How does a small helical protein grip a surface that is greasy in some places and charged in others? The target, a STAS domain-containing protein from Sporosarcina, offers a mostly helical site where nonpolar side chains lie among glycines, serines and arginines. A partner has to cover the nonpolar parts without stranding polar groups away from water.

Target sequence: MAGIEILDNGILIVTLRGELDNHQANQIRTHISTSIFTGQVRAIIWNLEGLGFMDSAGIGLILGRMRDLVPSNGETLILNPTPTMEKIFNFSGLGSTIRHCTVDKAIGEIGGVLHEQ

Starting minibinder: PPESRRERRRRKVREVYDLIREYFRKNPGKSASEIFFEAFDIIMQRLGVDDELFAEAWIAAIIERERRR

Modelled complex:
């Protein structure tokens, strides 16, 4: 089950709960990619706190959108991953995107970065 | 007999995996994230694969890389 919310400042909040299958991942991928390419999204916060399991479909969803954001220098934060998922991102050299905090704190952090640019 | 869709997918995963390992081998001074951002578009364009297939191969490759450290 996924929730998608976009804020007025271009921050997209994606909440993933339960178990994410390939069909759900594909639907989410298309929606988010469209929002990035139309210029609506400048940063993505992935809220994973409620997600118990993620396979290659879920990891690919996040990695692919991280790549989609590169042309616009878009930011990515990954909130509250399980230890297994955290290892995958750490091994990928992407550990600096991981936070163990609330969505509100993450929004504030990205807001601060966007103001410095 | 013609290759099944499942067999074709497995072959493509292995092809992506082998290309990622080649990137690691040829670029020992680059971090995994540098290789990820450099290789992602090139491999997906060359082989016509989606991000799920890339991720499956990527996960296998980085786990193997960490086991060899």
């Amino acid at each position: 089950m996924a929730g998608i919310e976009i804020l007025d400042n271009g921050i997209l909040i994606v909440t993933l709960r339960g178990e994410l299958d390939n069909h759900q991942a594909n639907q989410i991928r298309t929606h988010i990619s469209t929002s990035i390419f139309t210029g609506q999204v400048r940063a993505i916060i992935w809220n994973l706190e409620g997600l118990g399991f993620m396979d290659s479909a879920g990891i690919g969803l996040i990695l692919g959108r991280m790549r989609d954001l590169v042309p616009s220098n878009g930011e990515t934060l990954i909130l509250n991953p399980t230890p297994t998922m955290e290892k995958i991102f750490n091994f990928s050299g992407l550990g600096s995107t991981i936070r163990h905090c609330t969505v509100d704190k993450a929004i504030g952090e990205i807001g601060g970065v966007l103001h410095e640019q | 007999p013609p290759e099944s869709r499942r067999e074709r997918r497995r072959r493509k995963v292995r092809e992506v995996y082998d290309l990622i390992r080649e990137y690691f081998r040829k670029n020992p001074g680059k971090s995994a994230s540098e290789i990820f951002f450099e290789a992602f578009d090139i491999i997906m364009q060359r082989l016509g694969v989606d991000d799920e297939l890339f991720a499956e191969a990527w996960i296998a490759a980085i786990i193997e890389r960490e086991r060899r450290r």

The 69-residue binder meets the target through helix 2 (interface positions 32 to 41) and helix 3 (51 to 66). All structures and binding effects here come from computation, not from measurement. Each candidate is compared with its parent, the best design so far, and is carried forward only if it comes out ahead. Target residues are always marked as such; all others are the binder's.

## Candidate 1

What does D51T/E56N/I59L do on helix 3?

Prediction: It comes out far behind. In the parent, D51 forms salt bridges with target R29 and R65, E56 grazes target S56, and I59 rests against target S56, I59 and I88. Threonine cannot supply aspartate's charge, which may matter, but the candidate cannot be placed reliably on the target and no single replacement can be blamed.

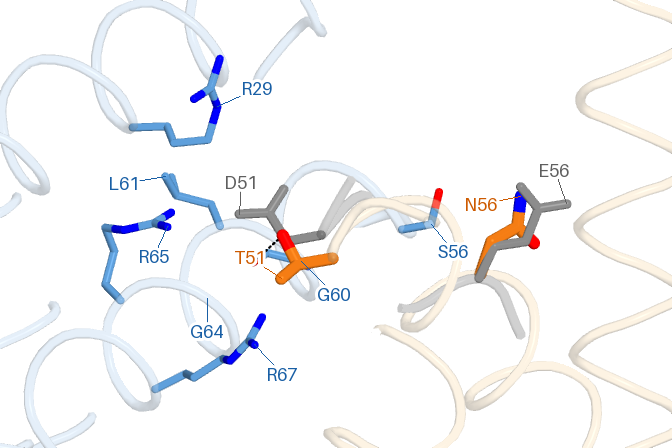
D51T/E56N near target R29, S56 and R65, with old side chains in gray, new ones in orange and target residues in blue. Each close-up shows one of several predicted models, with close polar atoms joined by dashes; some don't hold up in repeat predictions, and the text doesn't count them.

## Candidate 2

What follows when F36A removes a ring from helix 2?

Prediction: The modelled interface deteriorates. F36 lies against target L63, whereas alanine keeps no stable contact. A methyl group is probably too short to cover that leucine.

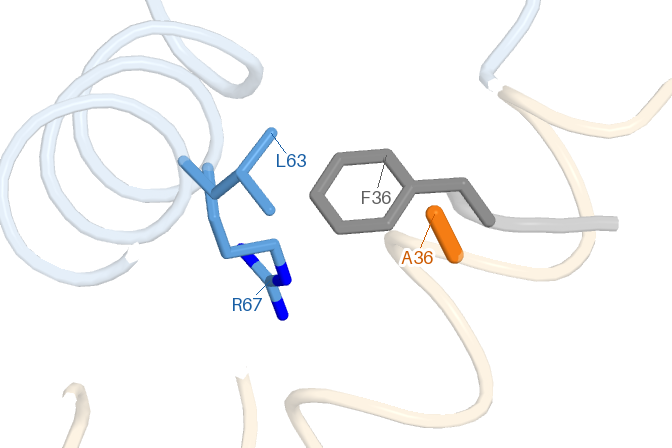
F36A beside target L63 and R67.

## Candidate 3

How does S33T, which adds a methyl group, fare?

Prediction: It is predicted to diminish binding. S33 touches target G93 and shares a backbone-to-backbone hydrogen bond with target S92. Threonine hydrogen-bonds to the backbone of both but loses the backbone-to-backbone link, suggesting that this particular geometry matters.

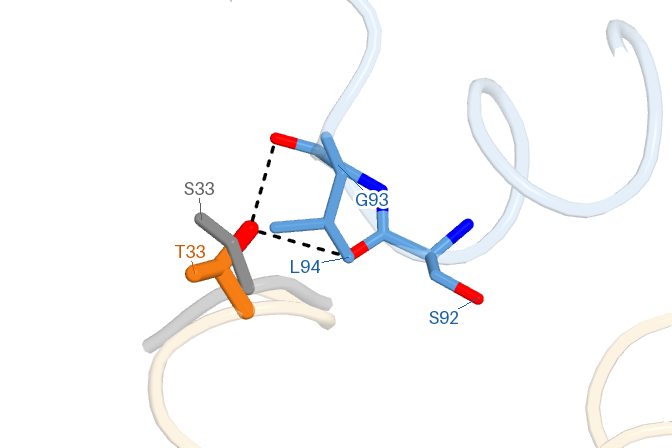
S33T with target S92, G93 and L94.

## Candidate 4

What is the effect of F37N/E52A/E66A, spanning both helices?

Prediction: It comes out about level. N37 trades the ring's packing against target M66, R67, V70 and L94 for hydrogen bonds to that arginine, which D41 stops packing against. A52 loses the hydrogen bond to target N22 but still touches target A57, and A66 still meets target F91. The original side chains may be dispensable, or gains may offset losses.

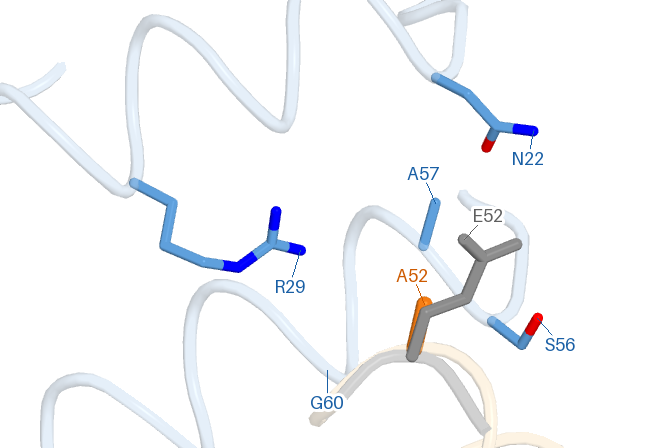
E52A near target N22, S56 and A57.

## Candidate 5

What happens with E56A alone?

Prediction: Modelled binding is essentially unchanged. Either side chain only skims target S56, so the glutamate probably contributes little. Elsewhere E52 gains a hydrogen bond to that serine, while D51 loses its salt bridge to target R29 and I63 its contact with target I88.

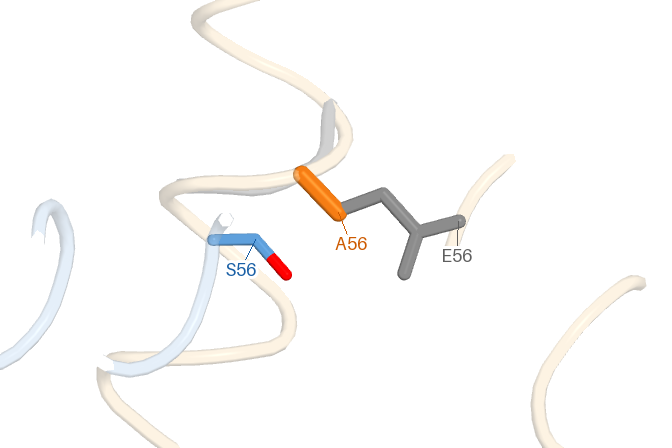
E56A beside target S56.

## Candidate 6

How does I63F, late in helix 3, compare?

Prediction: It is predicted to boost binding and becomes the parent. Isoleucine reaches only target I88, while phenylalanine spreads across target K87, I88 and F91. The broad ring plausibly buries more nonpolar surface, outweighing the contact that I59 loses with target S56.

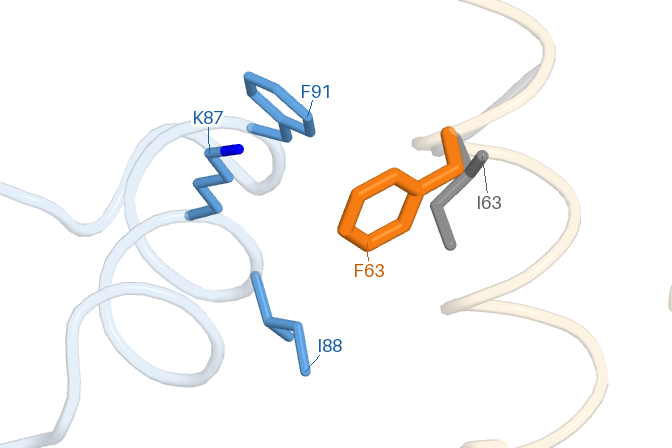
I63F with target K87, I88 and F91.

## Candidate 7

What does D51G do to this new parent?

Prediction: The candidate falls behind. D51 sits against target G60 and pairs with target R65; glycine hardly reaches the former and cannot form the salt bridge. Lost charge pairing is a likely cause, although glycine may also loosen the helix.

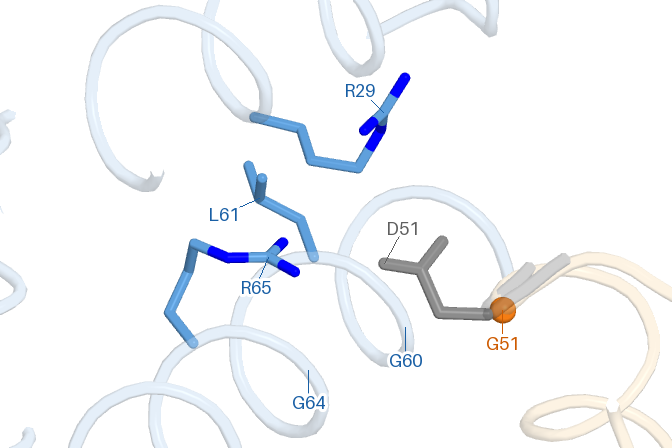
D51G near target R29, G60 and R65.

## Candidate 8

What comes of adding a hydroxyl through A32S?

Prediction: The modelled interface holds steady. Both residues nestle against target S92, and the hydroxyl finds no new partner on the target.

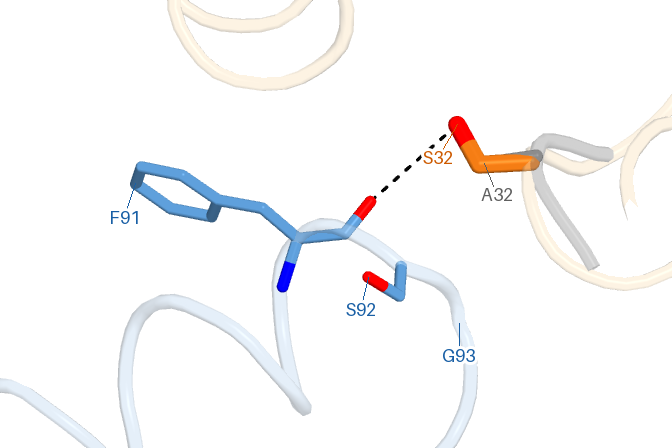
A32S with target F91, S92 and G93.

## Candidate 9

How does F36Q/E52K/E56R fare?

Prediction: It is predicted to diminish binding greatly. Q36 only brushes target L63. K52 retains contact with target S56 and A57 and hydrogen-bonds to target N22, while R56 remains peripheral. The lost packing echoes F36A, but reversing charges near an arginine-bearing surface could also contribute.

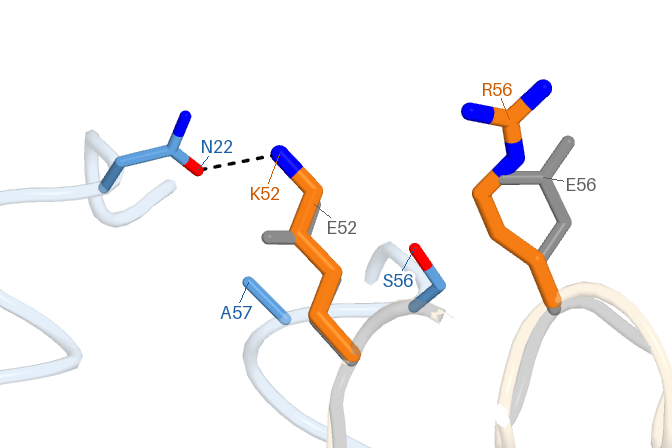
E52K/E56R near target N22, S56 and A57.

## Candidate 10

What results from S33L/D51I/E56P?

Prediction: The modelled interface deteriorates sharply. L33 touches target G93 and L94 but lacks the backbone bond to target S92, and I51 gives up the salt bridge to target R65. P56 meets target S56, yet proline tends to distort helices. Contacts made by F40 and E52 also disappear, so several causes are plausible.

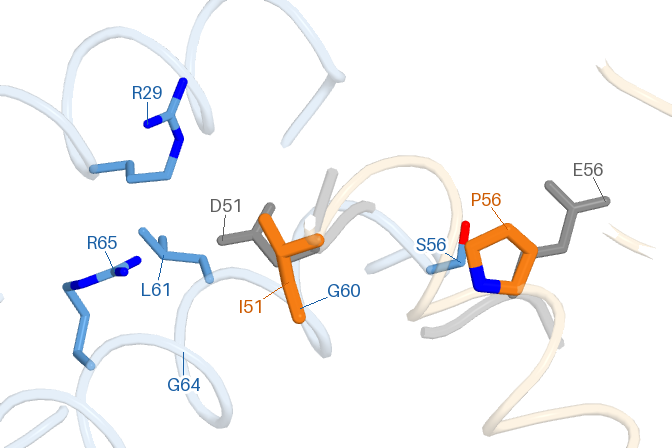
D51I/E56P near target R29, S56, G60 and R65.

## Candidate 11

Where does S33A/F40Y/E56D land?

Prediction: It comes out ahead and becomes the parent. A33 preserves the backbone bond to target S92 and adds contact with target L94. Y40 covers target G64 and R67 as phenylalanine does, and the shorter acid D56 hydrogen-bonds to target S56. F36 also gains target R67, and W58 gains target L63. The fit appears closer, though the credit cannot be divided among the replacements.

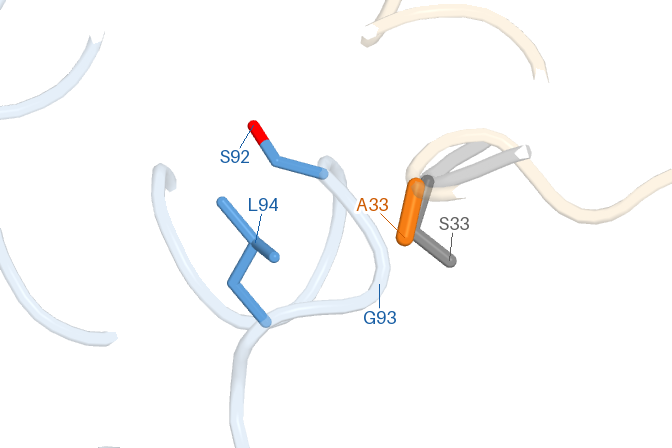
S33A with target S92, G93 and L94.

## Candidate 12

What does A33V/D41Y/D56E do?

Prediction: Modelled binding stays much the same. V33 keeps alanine's contacts, backbone bond included, so branching alone seems not to explain the S33T result. Y41 exchanges the salt bridge to target R67 for a hydrogen bond to target D68, and E56 loses the bond to target S56. These effects may be small or may cancel.

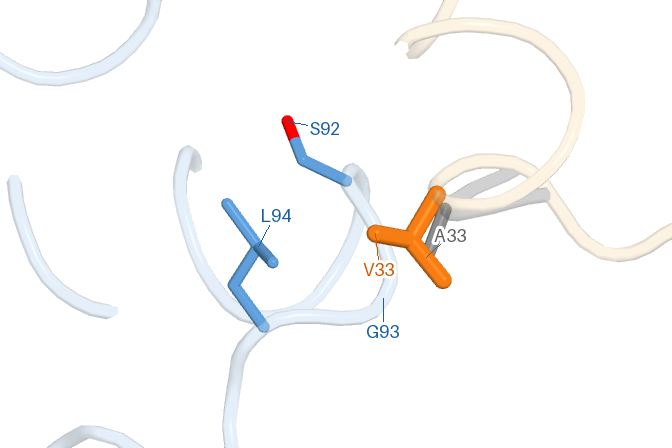
A33V beside target S92, G93 and L94.

## Candidate 13

How does D51L/E52R/F63Q, all on helix 3, compare?

Prediction: It trails the parent by a wide margin. L51 leaves target R29 and R65 for target I59, T84 and I88, and R52 leaves target S56 and A57, indicating a shifted pose. Of the ring's former partners, Q63 keeps only target F91. Removing both a charged anchor and broad packing probably lets the helix slide.

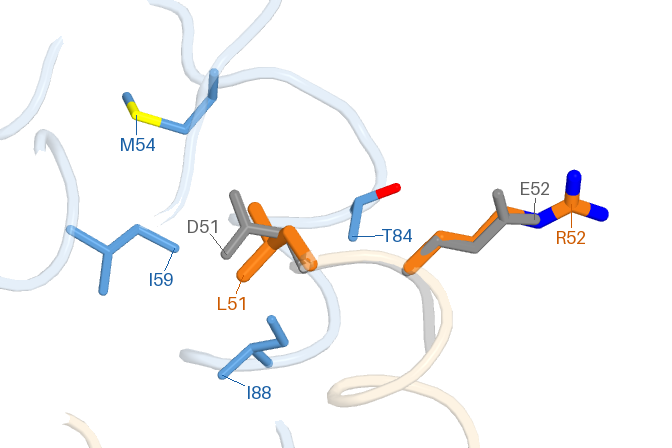
D51L/E52R near target M54, I59, T84 and I88, with the old binder laid onto the new pose.

## Candidate 14

What follows from F36I/F37M/I62H?

Prediction: Predicted binding is greatly diminished. In the parent, F36 and F37 cover the patch around target L63, M66 and V70, while I62 fits against target I88, F91 and S92. Removing the rings and introducing a more polar histidine may disrupt that packing, but there is no trustworthy pose to show how.

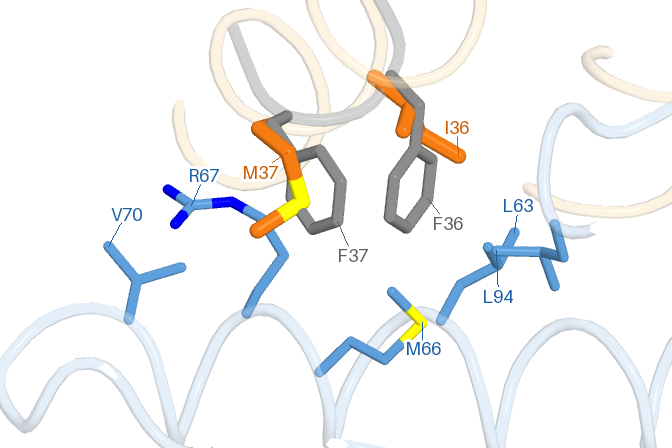
F36I/F37M with target L63, M66, R67, V70 and L94.

## Candidate 15

What does F37Y do by itself?

Prediction: It roughly ties with the parent. Tyrosine still lies against target R67, V70 and L94 but no longer target M66, and F36 loses target R67. Those particular contacts appear to count for little.

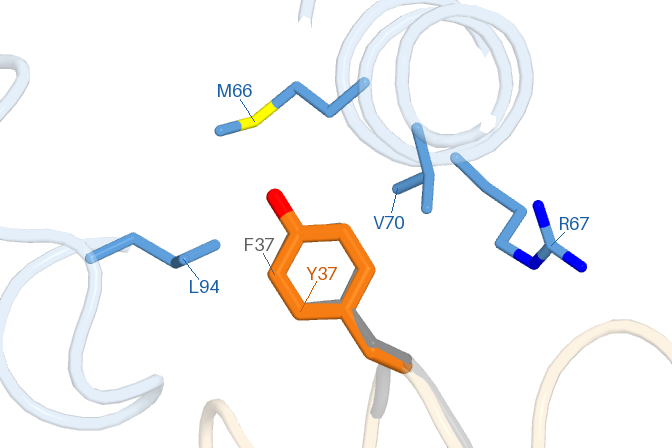
F37Y among target M66, R67, V70 and L94.

## Candidate 16

What is the outcome of F37E/E52D/D56F?

Prediction: The modelled interface deteriorates badly. E37 scarcely reaches target R67, and F56 replaces a hydrogen bond to target S56 with packing. D52 gains hydrogen bonds to target S56 and the backbone of target A57, without rescuing the design. Since candidate 4 tolerates N37, losing the ring is an incomplete explanation; a charge beside the nonpolar patch may cost more.

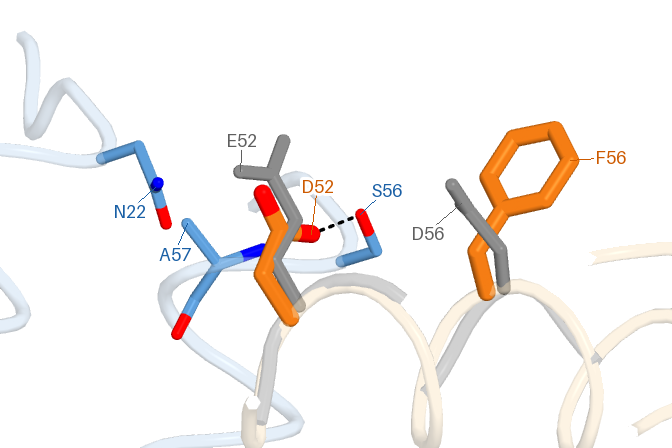
E52D/D56F near target N22, S56 and A57.

## Candidate 17

How does F36W/F37Y/D51A fare?

Prediction: This candidate comes out far behind. W36 keeps target L63 and R67, but Y37 retains only target V70, and A51 forfeits the salt bridges to target R29 and R65. Y40, W58 and I62 also lose contacts. As F37Y alone is neutral, the missing charge, crowding by tryptophan, or both are likelier causes.

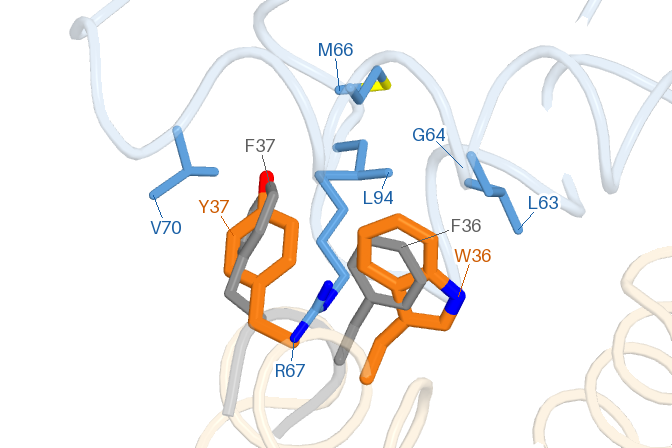
F36W/F37Y with target L63, M66, R67, V70 and L94.

## Candidate 18

What happens when E52S shortens a side chain on helix 3?

Prediction: Modelled binding shows no clear change. Serine stays against target A57 and hydrogen-bonds to target N22 and S56, where glutamate simply packs against target S56 and A57. A negative charge seems unnecessary here.

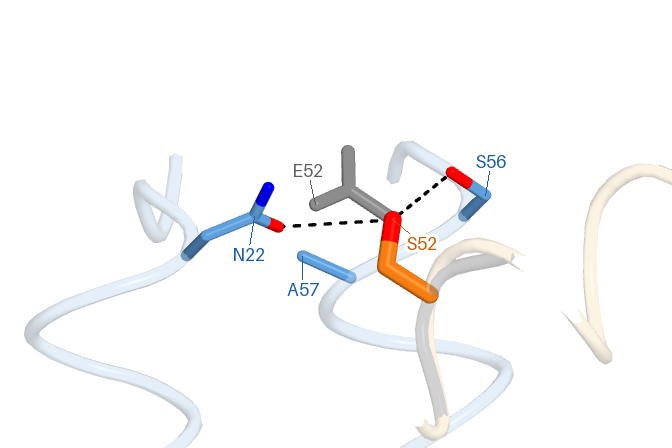
E52S beside target N22, S56 and A57.

## What this target wants

The best design is candidate 11, which carries S33A/F40Y/E56D/I63F and comes out far ahead of the start in the prediction, with a confidently modelled interface.

Final sequence: PPESRRERRRRKVREVYDLIREYFRKNPGKSAAEIFFEAYDIIMQRLGVDDELFADAWIAAIFERERRR

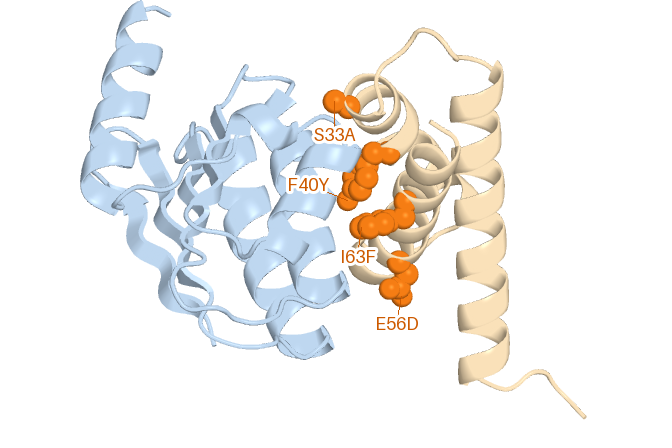
The final complex, with the target in pale blue, the binder in pale orange and the side chains that differ from the start as orange spheres.

The predictions favor broad nonpolar packing together with a well-placed acid. Single replacements give the clearest evidence: phenylalanine at 36 against target L63, phenylalanine at 63 across target K87, I88 and F91, and aspartate at 51 facing target R29 and R65. Position 33 appears to need a small residue that preserves the backbone-to-backbone bond with target S92. A33, Y40 and D56 are favored as a set. A55, W58, I59 and I62 complete the packing around target I59, I88 and S92, though none is tested alone.

Positions 32, 37, 52 and 56 each accept at least one lone replacement with little predicted change, and 41 and 66 do so in combinations. Position 37 thus shows that a well-connected residue need not be irreplaceable.

The predictions argue against removing the acid at 51, shrinking the ring at 36 or disturbing the backbone bond at 33. Proline in helix 3, positive charges at 52 and 56, an acid at 37 and polar residues at 62 or 63 also warrant caution, but each appears only within a combination that falls far behind, so its individual cost is uncertain.